The target is a phosphohistidine phosphatase from Micrococcales, possibly a single domain of it.

Target sequence: MTRTLVLVRHARTEQGNAGGDHARELLPEGRREAAAAGRWLVQEVGAPGLALVSSAVRAGQTWAGMADAGGLGEVEVWSDRRLYNAEPWVLLEAVREVPEAVSTVVLVAHSPGVPALAAGLADEEASDGAAFTRLRQGFGTSTCAVLEHEGDWADLGEGSARLLTVASPRAQE

Starting nanobody sequence: QVQLQESGGGLVQPGGSLRLSCAASGTISRLGRMGWYRQAPGKERELVASIYSTAVANYAESVEGRFTISRDNVKNTLYLQMNSLKPEDTAMYYCRDDLTDSWGQGTQVTVSS

The site spans target helical residues P88, W89, P112, P115 to G120, and F132 to R136, with loop residues E87 and E158. The binder's CDR1 lies by W89 and E158, its CDR2 covers the surface around P115, and its CDR3 reaches W89. Numbering is sequential along each chain, not an antibody scheme. All structures, gains, losses and neutral effects here are computed estimates, not measurements.

## Variant 1

The binder replacements are R to G at position 30 and A to Y at position 55. R30 touches target G120 and E158 and hydrogen-bonds to the A122 backbone; A55 touches F132 and L135.

Predicted affinity rises, making this the best design so far. G30 keeps a backbone hydrogen bond to E158, while Y55 meets P115, A116 and F139. This packing may outweigh hydrogen bonds lost at binder positions 30, 53 and 54, though neither replacement is tested alone.

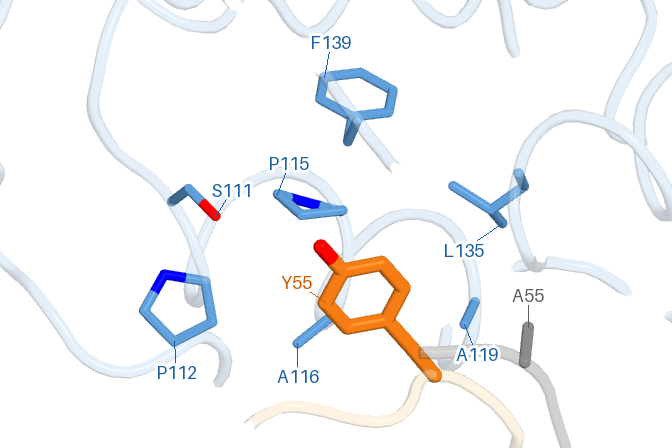
A to Y at position 55, with the old side chain gray, the new one orange, and target residues including P115, A116 and F139 blue. Only one of the repeated predictions is pictured each time, with dashes for its possible hydrogen bonds; a bond that most other predictions lack is treated as absent in the text.

## Variant 2

G to R at position 30 and Y to A at position 55 restore the starting residues, alongside S to G at position 53. G30 bonds to target E158, S53 touches A119, and Y55 touches P115, A116 and F139.

The combination is predicted to be neutral and is not kept. The binder shifts, R30 regains its contacts, A55 touches L135, and G53 has no stable partner. Restored hydrogen bonds from binder T54 to E124 and R136 may offset the missing ring.

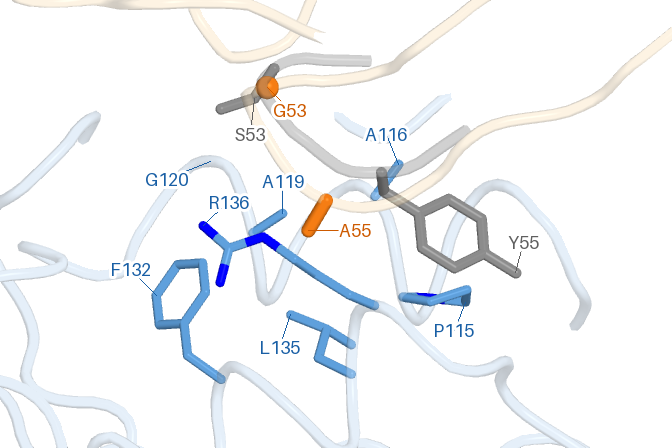
Y to A at position 55 and S to G at position 53, near target A119 and L135.

## Variant 3

This variant pairs L to K at position 31 with T to A at position 54. L31 rests against target W89, G120 and E158, whereas T54 only grazes F132 and R136.

The predicted loss is large, and the binder cannot be placed reliably. A plausible cause is the cost of burying a charge where leucine sat.

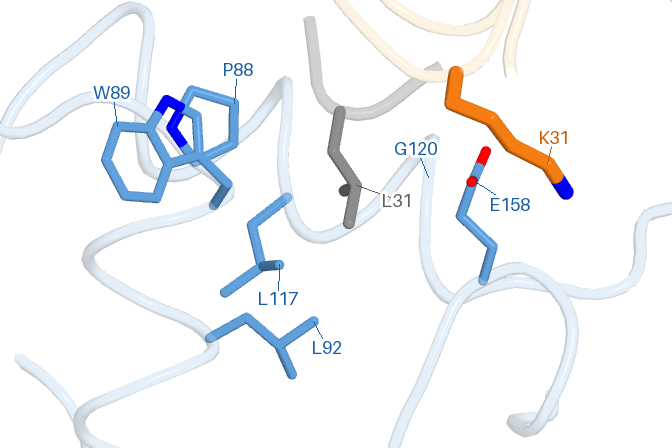
L to K at position 31, overlaid on the earlier pose near target W89, L117 and E158.

## Variant 4

The replacements are Y to F at position 52 and Y to V at position 55. Y52 hydrogen-bonds to target E87 and touches P88, P112 and A116; Y55 touches P115, A116 and F139.

Predicted affinity falls sharply. F52 keeps most ring contacts but lacks the hydroxyl that bonds to E87, and V55 lies against L135 and R136 instead. Either change could contribute.

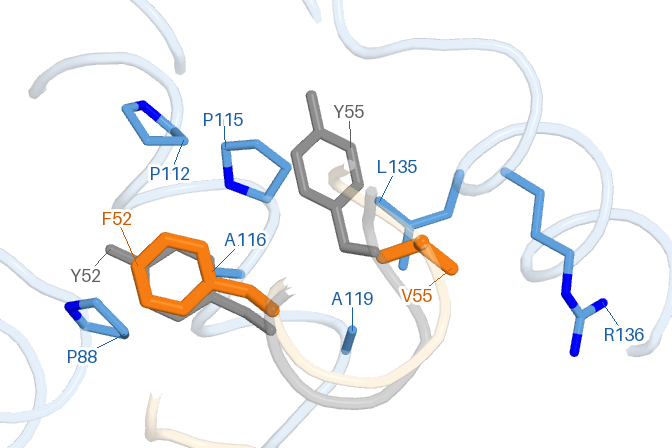
Y to F at position 52 and Y to V at position 55, near target P88, P112 and L135.

## Variant 5

Y to N at position 52 and Y to M at position 55 replace the same rings, beside target E87 and P115 respectively.

This is a much poorer predicted binder, with no dependable pose. Asparagine may be too short and polar to reach E87 while covering the nearby prolines, though methionine could also contribute.

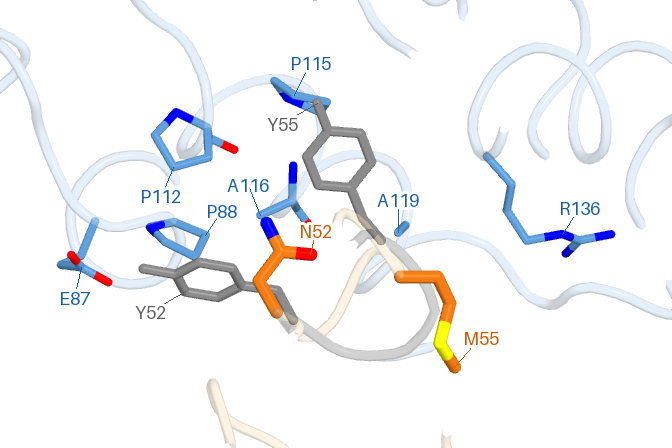
Y to N at position 52 and Y to M at position 55, overlaid on the earlier pose near target E87 and P115.

## Variant 6

G to M at position 30, L to S at position 31 and Y to N at position 52 come together. The old residues' target partners include E158, W89 and E87, respectively.

The set is predicted to be strongly deleterious, and its placement is uncertain. Trading leucine and tyrosine for small polar residues probably strips packing from both loops.

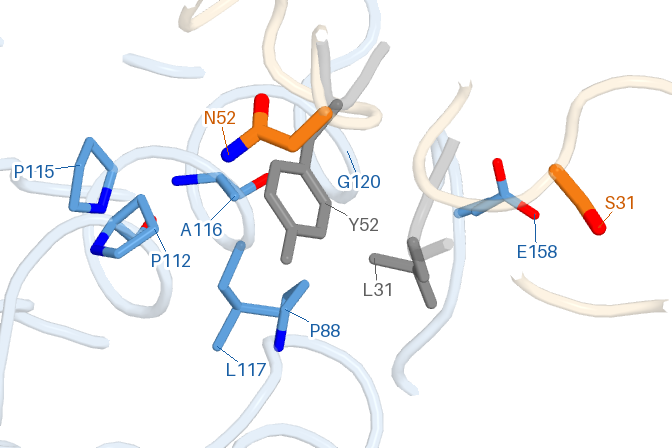
L to S at position 31 and Y to N at position 52, overlaid on the earlier pose near target P88, P112 and L117.

## Variant 7

L to N at position 31 accompanies Y to R at position 55. L31 touches target W89, G120 and E158; Y55 touches P115, A116 and F139.

A large predicted loss follows, without a trustworthy pose. Both replacements bring polar groups to largely nonpolar surfaces, a likely mismatch.

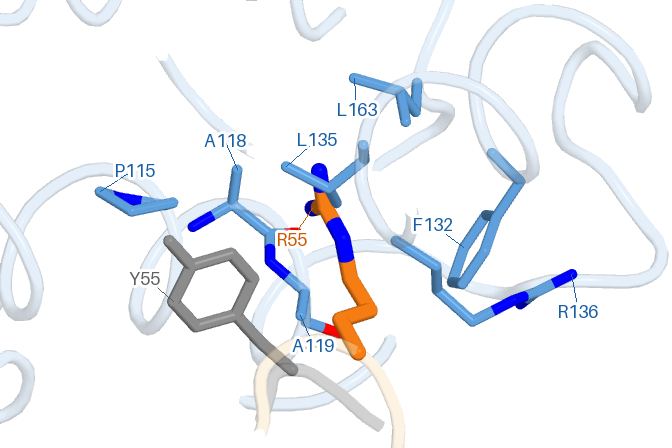
Y to R at position 55, overlaid on the earlier pose near target P115, L135 and R136.

## Variant 8

The replacements are G to L at position 30, Y to A at position 55 and A to T at position 57. G30 bonds to target E158, Y55 covers P115 and A116, and A57 brushes P112.

Predicted affinity is about unchanged, so variant 1 stays. L30 keeps the backbone bond and leans on E158, while A55 and T57 make little contact. Binder T54 bonding to R136 and binder V56 meeting P115 may compensate.

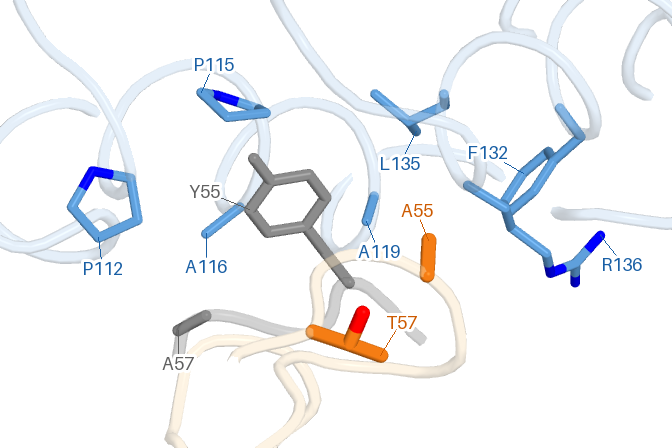
Y to A at position 55 and A to T at position 57, near target P112, A119 and L135.

## Variant 9

T to N at position 54 joins Y to I at position 55. T54 skims target F132 and R136; Y55 touches P115, A116 and F139.

The pair is predicted to be deleterious. N54 finds no lasting partner, and I55 contacts A119, F132, L135 and R136. Leaving P115 and A116 without compensation may explain the loss.

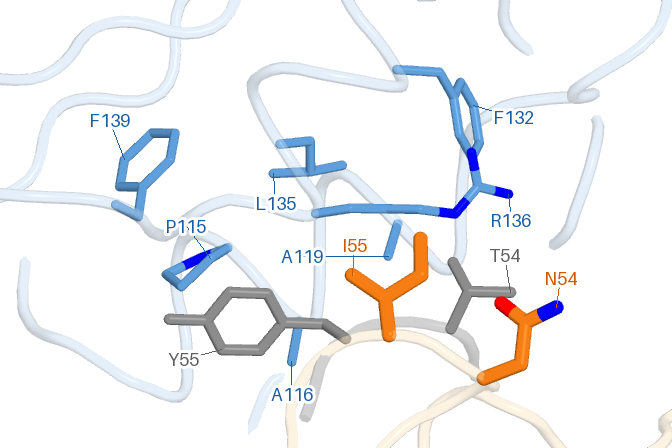
T to N at position 54 and Y to I at position 55, near target F132, L135 and R136.

## Variant 10

This variant combines G to R at position 30 with Y to G at position 55. G30 bonds to target E158, and Y55 covers P115 and A116.

Predicted affinity falls steeply. In a shifted pose, R30 bonds to the backbones of A119, G120 and A122 and forms a salt bridge with E158, while binder R33 pairs with E87. G55 makes no stable contact, so lost packing or added loop flexibility may outweigh these polar additions.

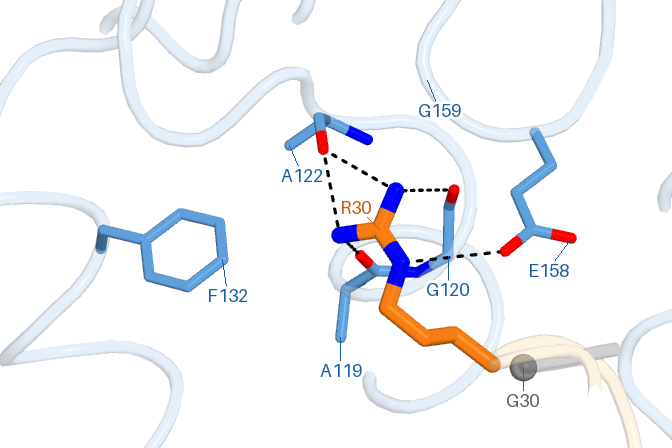
G to R at position 30, near target A119, G120, A122 and E158.

## Variant 11

G to R at position 30 and Y to G at position 55 recur, with L to R at position 99 in CDR3. The old residues' target partners include E158, P115 and W89, respectively.

The result is a far poorer predicted binder with no reliable placement. Variant 10 suggests that the shared pair is enough for such a loss, leaving the effect of R99 unclear.

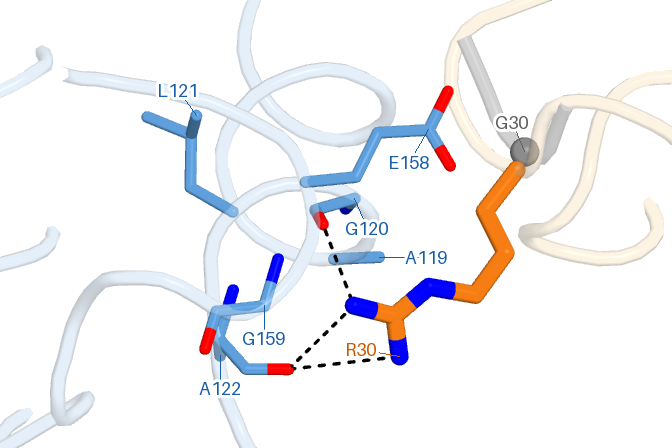
G to R at position 30, with target G120, A122 and E158.

## Variant 12

The replacements are A to E at position 57 and L to R at position 99. A57 grazes target P112, and L99 rests on W89.

A predicted gain makes this the best design so far. E57 sits against P112, R99 retains the W89 contact, and binder R33 forms a salt bridge with E87. These additions plausibly help, but neither replacement can take sole credit.

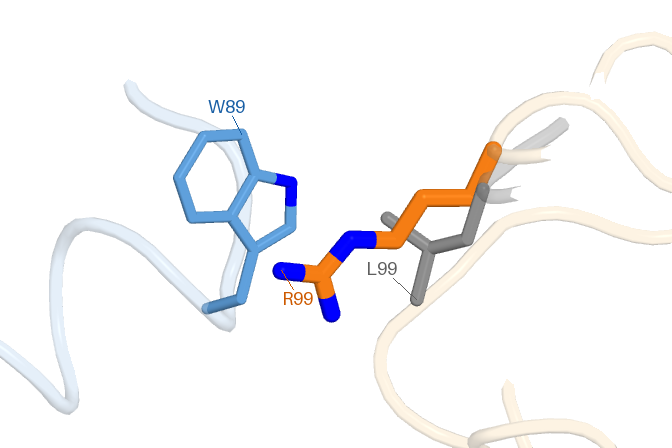
L to R at position 99, beside target W89.

## Variant 13

Y to I at position 55 comes with D to N at position 98. Y55 now touches target P115 and A116, while D98 has no consistent target partner.

The pair is predicted to be strongly deleterious. I55 contacts A119 and R136 instead, and N98 remains unengaged. Lost packing may contribute, but the contacts do not explain the size of the drop.

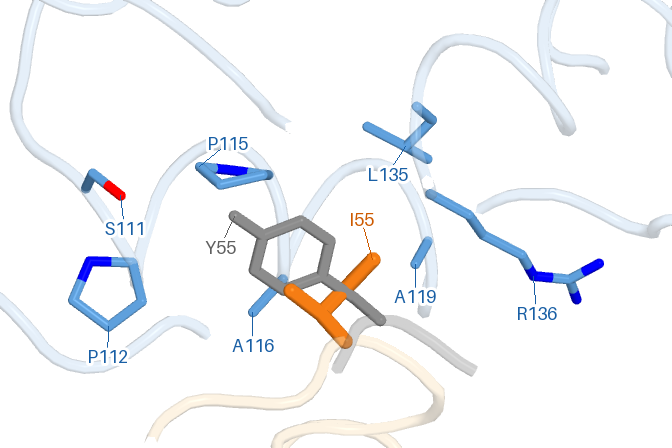
Y to I at position 55, near target P115, A119 and R136.

## Variant 14

The replacements are L to I at position 31 and Y to W at position 55. L31 touches target P88, W89 and E158; Y55 touches P115 and A116.

The predicted loss is large, and no convincing pose emerges. Both new residues are hydrophobic, so shape may be the problem: isoleucine branches closer to the backbone, and tryptophan is bulkier.

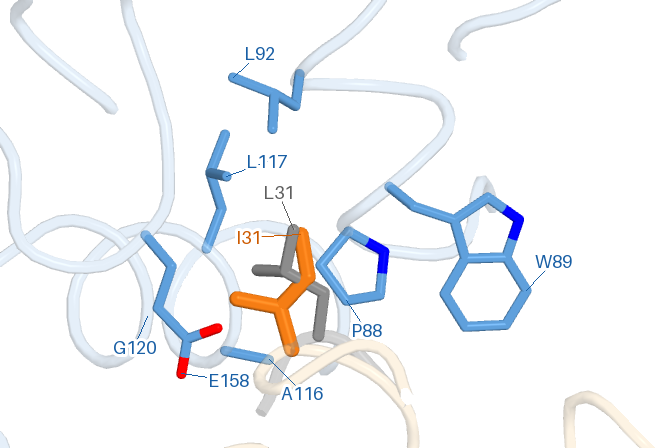
L to I at position 31, near target P88, W89 and L117.

## Variant 15

This variant combines G to Y at position 32, S to G at position 53 and Y to I at position 55. G32 has no stable target contact, S53 touches A119, and Y55 touches P115 and A116.

The set is predicted to be beneficial and is kept. Y32 lies against W89, and binder L31 gains a backbone-to-backbone hydrogen bond with it. Unlike in variants 9 and 13, I55 covers P115 and A116 as well as A119, perhaps because G53 lets the loop settle differently. These changes apparently outweigh binder R99 leaving W89 and binder D98 approaching the like-charged E87.

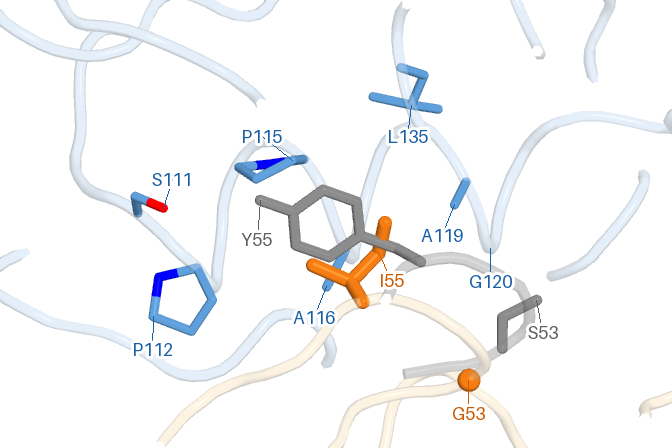
S to G at position 53 and Y to I at position 55, near target P115, A116 and A119.

## Final design

Variant 15 is the best overall and a far better predicted binder than the start. Its changed residues are G30, Y32, G53, I55, E57 and R99.

Final sequence: QVQLQESGGGLVQPGGSLRLSCAASGTISGLYRMGWYRQAPGKERELVASIYGTIVENYAESVEGRFTISRDNVKNTLYLQMNSLKPEDTAMYYCRDDRTDSWGQGTQVTVSS

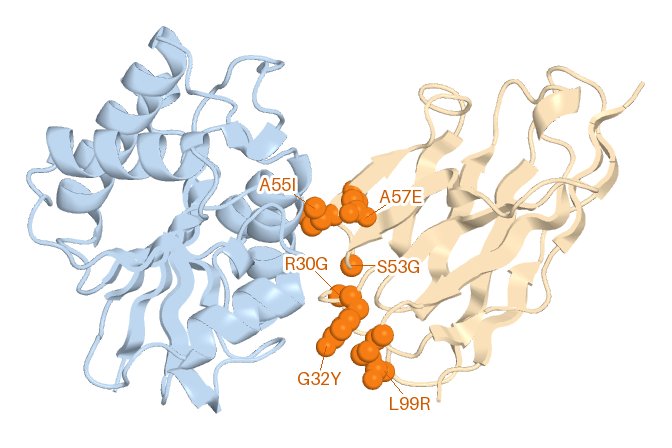
The final complex, with the target pale blue, the binder pale orange and side chains that differ from the start as orange spheres.

The predictions favor nonpolar packing on two target patches, flanked by polar bonds. Around target W89, they favor binder L31 with an aromatic neighbor, Y32. Target E158 bonds to binder S29 and to the backbone at position 30, where several side chains appear tolerated.

Along target P112 to A119, they favor binder Y52, E57 and a hydrophobic residue at position 55 that reaches P115 and A116: tyrosine, or isoleucine accompanied by G53 and Y32. Target E87 takes the Y52 hydroxyl and the R33 charge.

The predictions argue against replacing L31 or Y52, even conservatively, and against glycine at position 55, although each was tested only alongside other replacements. Extra polar contacts are not expected to make up reliably for lost packing.